# Mutating a nanobody against a HigA family antidote protein

The target is a bacterial addiction module antidote protein of the HigA family.

Target sequence: MTDKIMPPVHPGEILKEEFLEPFGITPNKLAVRIGVPSQRIYEILAGKRSISLDTALRLAKFFGTSHTLWLGLQADYEYQLAEDQGLVEHITAQVCPLEAAR

Starting nanobody, numbered sequentially along the chain: DVQLQASGGGSVQAGGSLRLSCVASQNISSFYLLGWYRQVPGSQRERVALIVRGDADYAGSVEGRFTISRDNAKNSIYLQMNNLKPEDSAVYYCRARSRGTYWGQGTQVTVSS

Here is the predicted structure of the unmutated complex.
């Protein structure tokens, strides 16, 4: 079991630390520049809101990344959270693989 | 606790090439962010190149000249730097990120005009 002291990394943390802070971009400036309500940005940065496709497309355009960078970070976060909560183990015990189910 | 060991820096003439390497102490497939940053004295570290879930992302100043890659079997990430310019001179740091964030010790790149 890996060390559970540290929670999974929310994509908002990546946005803050790798994309906003190094360039001095405030959450309000980002919201204006990508055309979304500032509350959406603050909630993403606080880890309280997922990155939707709409947000991923806007971030990708603004920062020059792919949209799959943002969606993938969100999916990875959700998987690791599910792992920590025991959901992955539960589902693995419940669902038989197609090969084994033949 | 992951350790990253960066190497491959050196001095080259403008237009030359270098390949930086960074070896991790554990399997790099467990990290969602792998990358290279650089820093000149008195400035903040700046992003040079990232791999996030297989997508490569480059700073505009290096796009087309630098290529980031990884070799999961060797637990290594690389930065191939072509057509180097004097403004590329910096200490280059590799980075890996999962639930924690890890930095290499840096390797100096010096490009003479």
């Amino acid at each position: 079991m890996t060390d559970k002291i540290m929670p999974p990394v929310h994509p908002g943390e990546i946005l803050k630390e790798e994309f906003l802070e190094p360039f001095g971009i405030t959450p309000n400036k980002l919201a204006v520049r990508i055309g979304v309500p500032s509350q959406r940005i603050y909630e993403i940065l606080a880890g309280k809101r997922s990155i939707s496709l709409d947000t991923a497309l806007r971030l990708a355009k603004f920062f020059g990344t792919s949209h799959t960078l943002w969606l993938g970070l969100q999916a990875d976060y959700e998987y690791q959270l599910a792992e920590d909560q025991g959901l992955v183990e539960h589902i693995t015990a419940q669902v038989c693989p197609l090969e084994a189910a033949r | 606790d992951v350790q990253l060991q960066a190497s491959g820096g050196g001095s080259v003439q403008a237009g030359g090439s270098l390949r930086l390497s960074c070896v991790a102490s554990q399997n790099i497939s467990s990290f969602y962010l792998l990358g290279w940053y650089r820093q000149v004295p008195g400035s903040q570290r700046e992003r040079v190149a990232l791999i996030v879930r297989g997508d490569a992302d480059y700073a505009g100043s290096v796009e087309g000249r630098f290529t980031i890659s990884r070799d999961n079997a060797k637990n290594s990430i690389y930065l191939q730097m072509n057509n180097l310019k004097p403004e590329d001179s910096a200490v280059y740091y590799c980075r890996a990120r999962s639930r924690g964030t890890y930095w290499g010790q840096g390797t100096q790149v010096t490009v003479s005009s």

Every structure and outcome here is computed, not measured.

## The binder's arginines and the target's acidic residues

Problem: Would Arg99Ala, in CDR3, change the binder's predicted binding relative to the starting design?

Solution: Yes, it is predicted to bind more weakly. Arg99 forms a salt bridge with target Asp84, hydrogen bonds to the backbone of Met6 and rests against Pro8. Alanine has neither the charge nor the reach for this, and the mutant cannot be placed reliably. The starting sequence remains the working design.

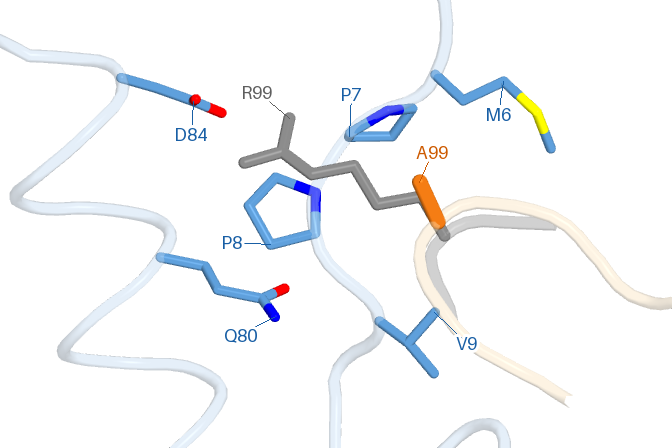
Arg99Ala laid onto the earlier design's pose near target Met6, Pro8 and Asp84, with the old side chain gray, the new one orange and target residues blue. Here and below, any dashes link polar atoms that lie close in one sampled model; the text goes by what most predictions agree on, which may be fewer bonds.

Problem: What do Leu50His in CDR2 and Arg99Gly do to predicted affinity?

Solution: They reduce it and are dropped. Leu50 only grazes target Phe19, whereas glycine removes the whole arginine side chain that reaches Asp84. No dependable complex emerges. Losing Arg99 is the likely cause, though the histidine may contribute.

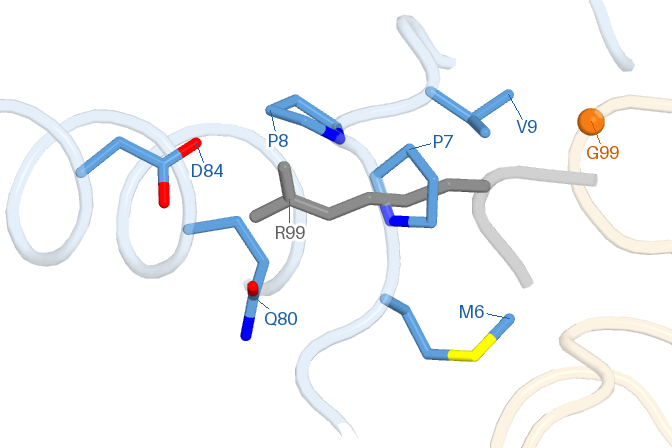
Arg99Gly beside target Met6, Pro8 and Asp84.

Problem: True or false: Tyr32Asn in CDR1 with Arg97Phe in CDR3 weakens predicted binding.

Solution: False; it barely shifts, and the working design stays. Asn32 gives up the tyrosine's packing against target Val9 and Leu73 but hydrogen bonds to Gln80. Phe97 loses salt bridges to target Glu13, Glu17 and Glu18, and lies against Ile14 and Glu18. The new contacts may offset the lost ones.

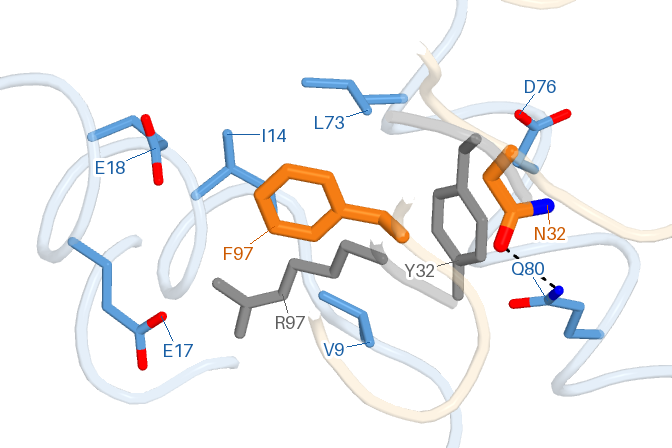
Tyr32Asn and Arg97Phe among target Val9, Ile14, Glu18, Asp76 and Gln80.

Problem: Gain, loss or no change in modelled binding from Arg95Asn, in CDR3?

Solution: Essentially no change, so it is not adopted. The salt bridge from Arg95 to target Glu18 disappears, as does that from binder Arg97 to target Glu13. Binder Tyr37 and Arg97 still engage Glu18, which may make Arg95 redundant.

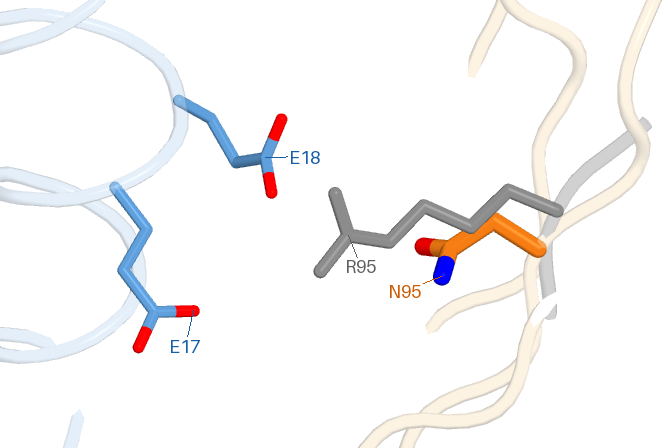
Arg95Asn opposite target Glu17 and Glu18.

Problem: Had the binder carried Arg53Tyr, in CDR2, would it be expected to hold the target more firmly?

Solution: No, less firmly, so Arg53 stays. It lies against a target helix at Gly72, hydrogen bonds to that residue's backbone and pairs with Asp76. The mutant has no trustworthy modelled position, plausibly because a rigid, neutral ring cannot replace the charge pair.

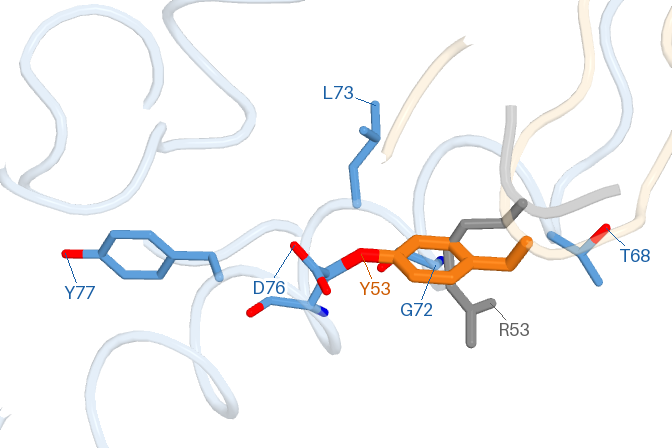
Arg53Tyr beside target Gly72, Leu73 and Asp76.

Problem: What is the call on Arg99Tyr: keep, cut or indifferent?

Solution: Cut; predicted binding worsens. Tyrosine is large and can hydrogen bond, yet like alanine it yields no reliable complex. Bulk alone apparently cannot replace arginine's links to target Asp84 and the Met6 backbone.

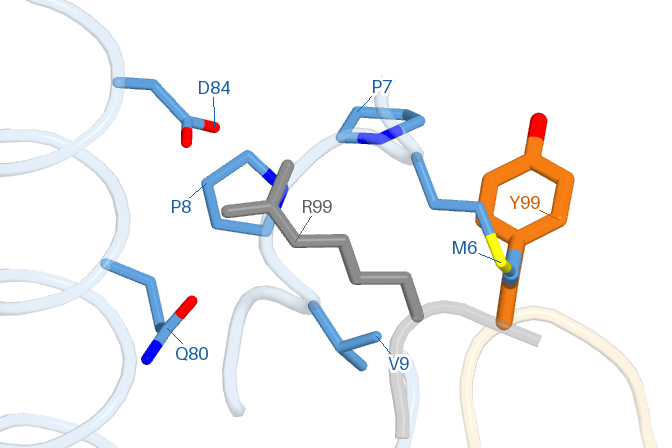
Arg99Tyr near target Met6, Pro8 and Asp84.

## CDR3 and the target's N-terminal region

Problem: Would Thr101Ile, in CDR3, leave the binder binding any differently in the prediction?

Solution: Yes, more strongly, and this mutant becomes the working design. Neither side chain touches the target steadily, so direct contacts do not explain the gain. Elsewhere, framework Arg47 gains a hydrogen bond to the backbone of target Glu18, while binder Asp55 loses one to target Thr68. The binder may be settling a little differently.

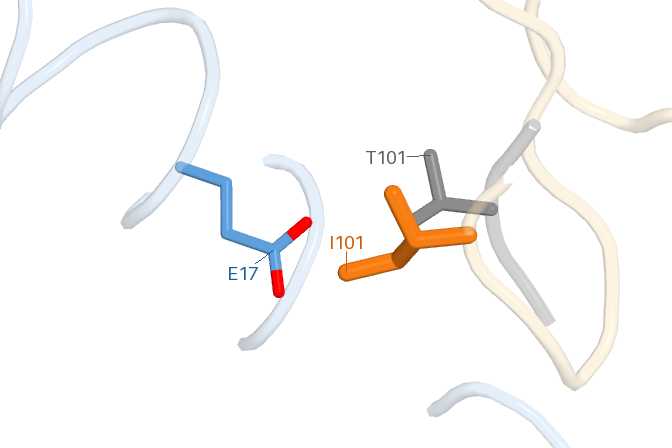
Thr101Ile with target Glu17.

Problem: What do Tyr32Leu and, in CDR3, Ser98Leu do to computed affinity?

Solution: They raise it, and both are carried forward. Leu32 keeps contact with target Val9 and meets Asp76, giving up Leu73 and Gln80. Where Ser98 only brushes target Val9, Leu98 lies against Asp3, and the backbones of binder Arg99 and Gly100 now hydrogen bond to that aspartate. This closer fit may explain the gain, but neither mutation is tested alone.

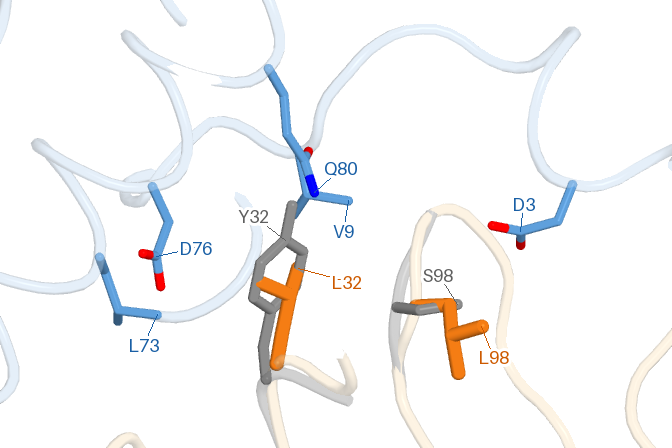
Tyr32Leu and Ser98Leu with target Asp3, Val9 and Asp76.

Problem: True or false: Leu98Phe with Gly100Gln, both in CDR3, makes a weaker predicted binder.

Solution: False; modelled binding hardly moves, and neither is kept. Phe98 meets target Gln80 instead of Asp3. Gln100 reaches target Met6, but binder positions 99 and 100 lose their backbone hydrogen bonds to Asp3. Added contacts seem to balance the lost bonds.

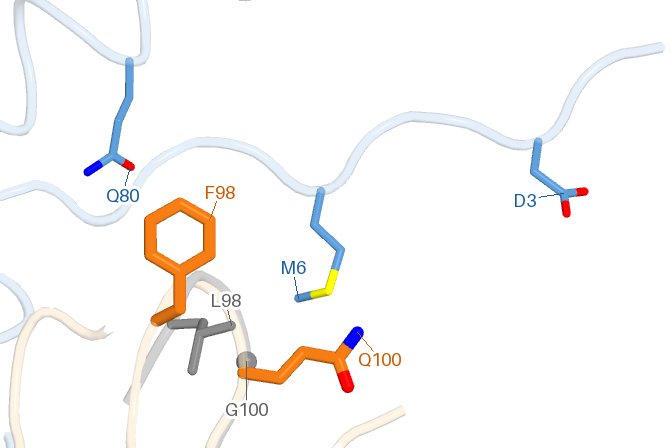
Leu98Phe and Gly100Gln near target Asp3, Met6 and Gln80.

Problem: Predicted gain, loss or no change from Asp55His in CDR2, together with Arg95Phe and Arg99Tyr?

Solution: A large loss, so all are discarded. In the working design, Asp55 hydrogen bonds to target Ser66, Arg95 pairs with Glu18, and Arg99 links the target's N-terminal segment to Asp84. The mutant finds no convincing placement. Arg99Tyr is a likely contributor, having already done harm alone.

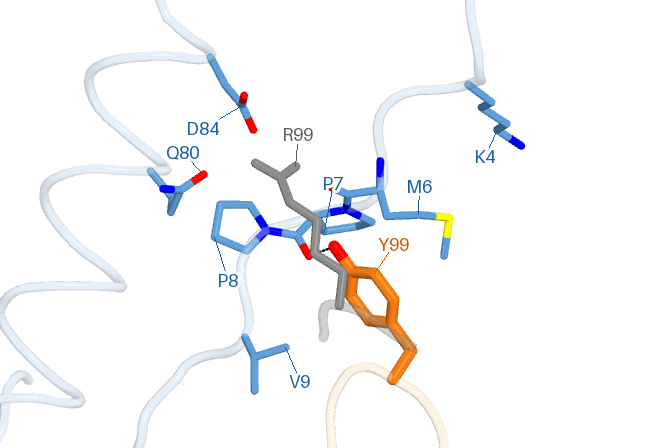
Arg99Tyr among target Lys4, Met6, Pro8 and Asp84.

Problem: With Arg97Ser, Leu98Asp and Arg99Lys, would the modelled binder hold on more firmly?

Solution: No, far less firmly, and the working design stands. With no reliable complex, the reasons are inferred. Serine cannot form Arg97's salt bridges to target Glu13 and Glu17, Asp98 may repel target Asp3, and lysine keeps Arg99's charge without its broad hydrogen-bonding group.

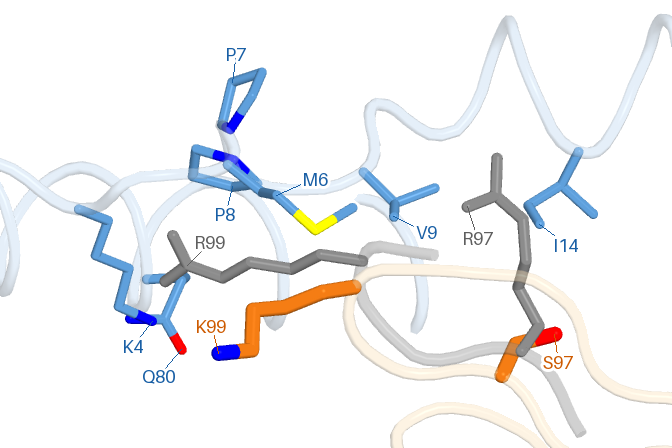
Arg97Ser and Arg99Lys near target Lys4, Met6, Val9 and Ile14.

## CDR2 and the patches around target Ser66 and Glu18

Problem: Keep, cut or indifferent on Asp55Glu with Gly100Leu?

Solution: Keep both; predicted binding improves. Glu55, one carbon longer, retains the hydrogen bond to target Ser66 and also reaches its backbone. Leu100 preserves glycine's backbone bond to target Asp3 and adds packing against Asp3 and Met6. Binder Leu32 also moves from target Asp76 toward the nonpolar Ile14 and Leu73. Either mutation, or both, could be responsible.

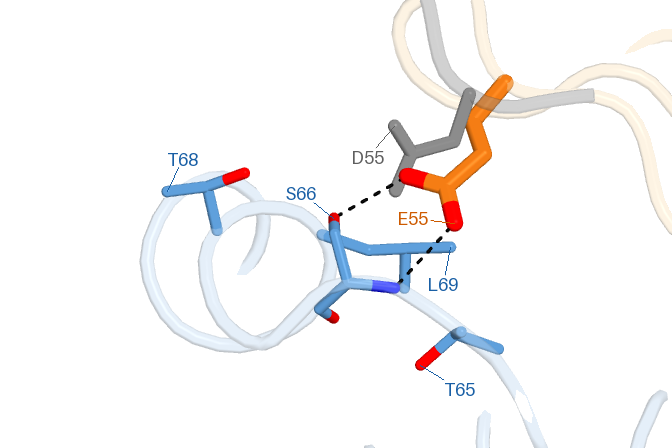
Asp55Glu beside target Thr65, Ser66 and Leu69.

Problem: Would Arg95Asn alter predicted binding in this newer working design?

Solution: No, it makes essentially no difference, and Arg95 stays. Here the arginine pairs with both target Glu17 and Glu18, while asparagine makes no lasting contact. These salt bridges seem to add little, perhaps because burying charges costs about as much as pairing them returns.

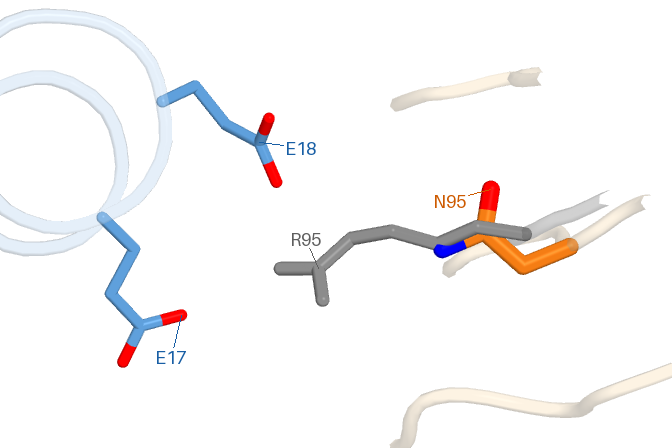
Arg95Asn with target Glu17 and Glu18.

Problem: What does Asp57Asn, in CDR2, do to predicted affinity?

Solution: It raises it and joins the working design. Asp57 merely skims target Phe19, Phe63 and Thr65, whereas Asn57 hydrogen bonds to the Phe63 backbone. An amide can donate a hydrogen bond where a carboxylate cannot, and shedding negative charge probably suits this acidic target surface. Binder Tyr37 also gains contacts with target Glu17 and Glu18.

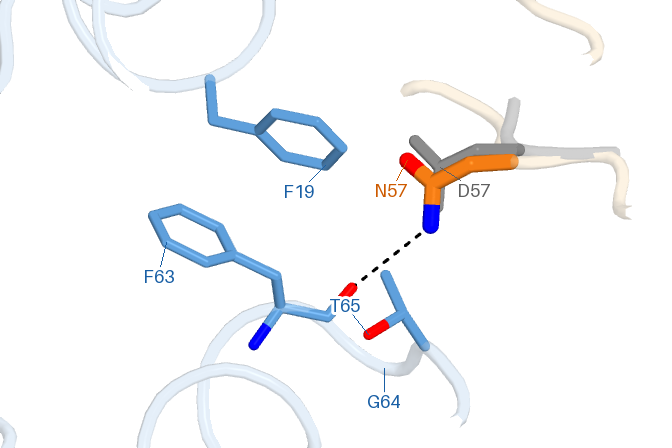
Asp57Asn near target Phe19, Phe63 and Thr65.

Problem: True or false: Leu50Ile with Glu55Leu weakens modelled binding.

Solution: True, by a wide margin, so both are dropped. Leu55 still touches target Ser66 and Leu69, but its hydrocarbon side chain cannot hydrogen bond. Ile50, branching closer to the backbone, keeps target Glu18 but loses Phe19. Binder Asn57 also loses its bond to target Phe63. Polarity and shape may both matter.

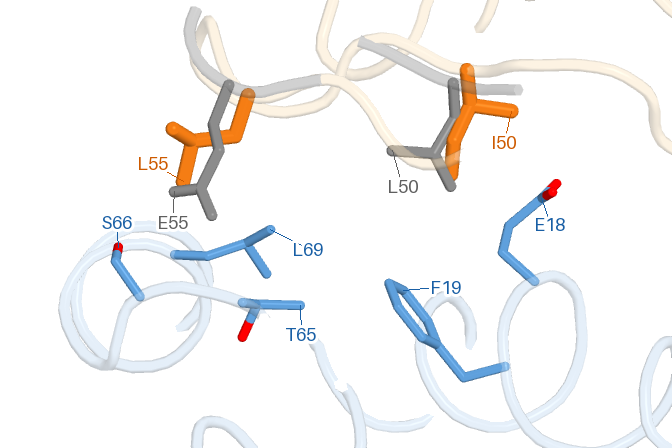
Leu50Ile and Glu55Leu with target Glu18, Phe19, Ser66 and Leu69.

## The surface around target Val9 and Ile14

Problem: Gain, loss or no change in computed binding from Leu32Phe with Leu50Pro?

Solution: A large loss, and neither is kept. Phe32 stays on target Val9 but exchanges Ile14 and Leu73 for the polar Asp76 and Gln80. Pro50 loses target Phe19 and scarcely reaches Glu18, while binder Tyr37 and Arg47 lose contacts nearby. Proline may distort its strand, though the two effects cannot be separated.

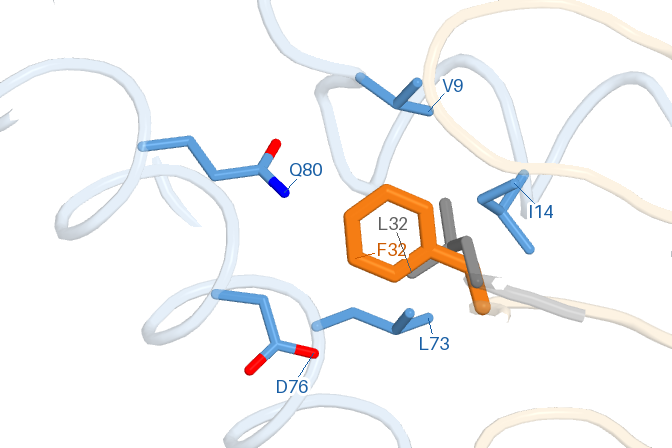
Leu32Phe among target Val9, Ile14, Leu73, Asp76 and Gln80.

Problem: Had the binder carried Arg97Tyr, would its predicted hold be firmer?

Solution: No, much weaker, so Arg97 stays. Tyrosine touches target Val9 and Ile14 and hydrogen bonds to Glu13, but the salt bridges to Glu13 and Glu17 vanish. Positive charge appears important here. Phenylalanine is tolerated earlier alongside Tyr32Asn, however, so that need probably depends on the surrounding sequence.

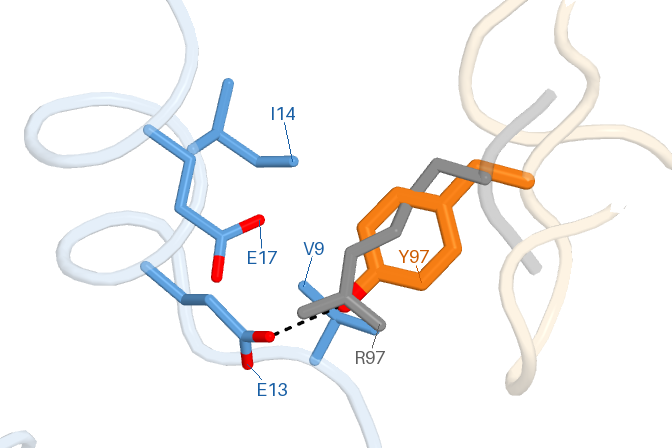
Arg97Tyr facing target Val9, Glu13, Ile14 and Glu17.

Problem: What is the call on Leu33Ala in CDR1 with Val52Ile and Ala56Thr in CDR2: keep, cut or indifferent?

Solution: Keep all three; predicted binding improves. Ala33 gives up leucine's contacts with target Ile14 and Glu18, while Ile52 holds on to Leu69 and Leu73 and extends to Ile14. Shrinking one side chain may make room for the other. Binder position 56 has no stable target contact before or after, and no single mutation can be credited.

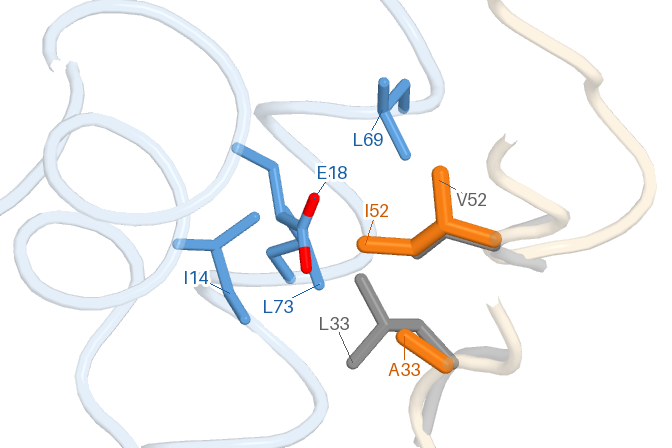
Leu33Ala and Val52Ile with target Ile14, Glu18, Leu69 and Leu73.

Problem: Would Arg97Ala, Ile101Leu and Tyr102Phe, all in CDR3, change how the binder is predicted to bind?

Solution: Yes, it is predicted to bind far more weakly, and all are rejected. Ala97 loses target Val9 and the salt bridges to Glu13 and Glu17. Phe102 lacks the hydroxyl that bonds to target Asp3. Leu101 sits more closely against target Glu17, but that packing apparently cannot repay the lost polar contacts.

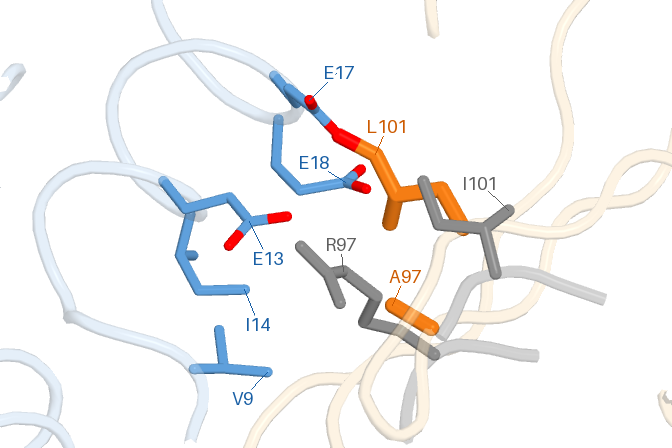
Arg97Ala and Ile101Leu near target Val9, Glu13 and Glu17.

## The whole interface

The best design overall carries Tyr32Leu, Leu33Ala, Val52Ile, Asp55Glu, Ala56Thr, Asp57Asn, Ser98Leu, Gly100Leu and Thr101Ile. It is predicted to bind far better than the start, with a confidently modelled interface.

Final sequence: DVQLQASGGGSVQAGGSLRLSCVASQNISSFLALGWYRQVPGSQRERVALIIRGETNYAGSVEGRFTISRDNAKNSIYLQMNNLKPEDSAVYYCRARLRLIYWGQGTQVTVSS

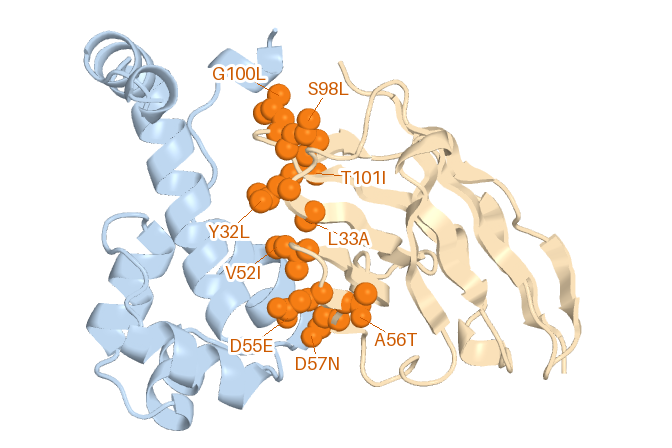
The final complex, with the target pale blue, the binder pale orange and side chains that differ from the start as orange spheres.

The predictions favor a binder that meets this target's acidic residues with arginines: Arg99 for Asp84 and the N-terminal backbone, Arg53 for Asp76, and Arg97 for Glu13 and Glu17. Each has a single replacement that lowers predicted binding, whereas Arg95 gives way to asparagine at little cost.

They also favor aliphatic side chains on the nonpolar patches: binder Leu32 and Ile52 over target Val9, Ile14, Leu69 and Leu73, binder Leu50 against target Phe19, and binder Leu100 against target Met6. That evidence comes from combined mutations, as does the support for Leu98, a small residue at 33, and hydrogen bonds from Glu55 to target Ser66 and from Tyr102 to target Asp3. Neutral Asn57 and nonpolar Ile101 each help individually, the latter apparently indirectly.

The modelled outcomes argue against replacing the three key arginines, even with large aromatics. Less certainly, they also disfavor changing Leu50, putting leucine or histidine at binder position 55, and adding negative charge beside target Asp3.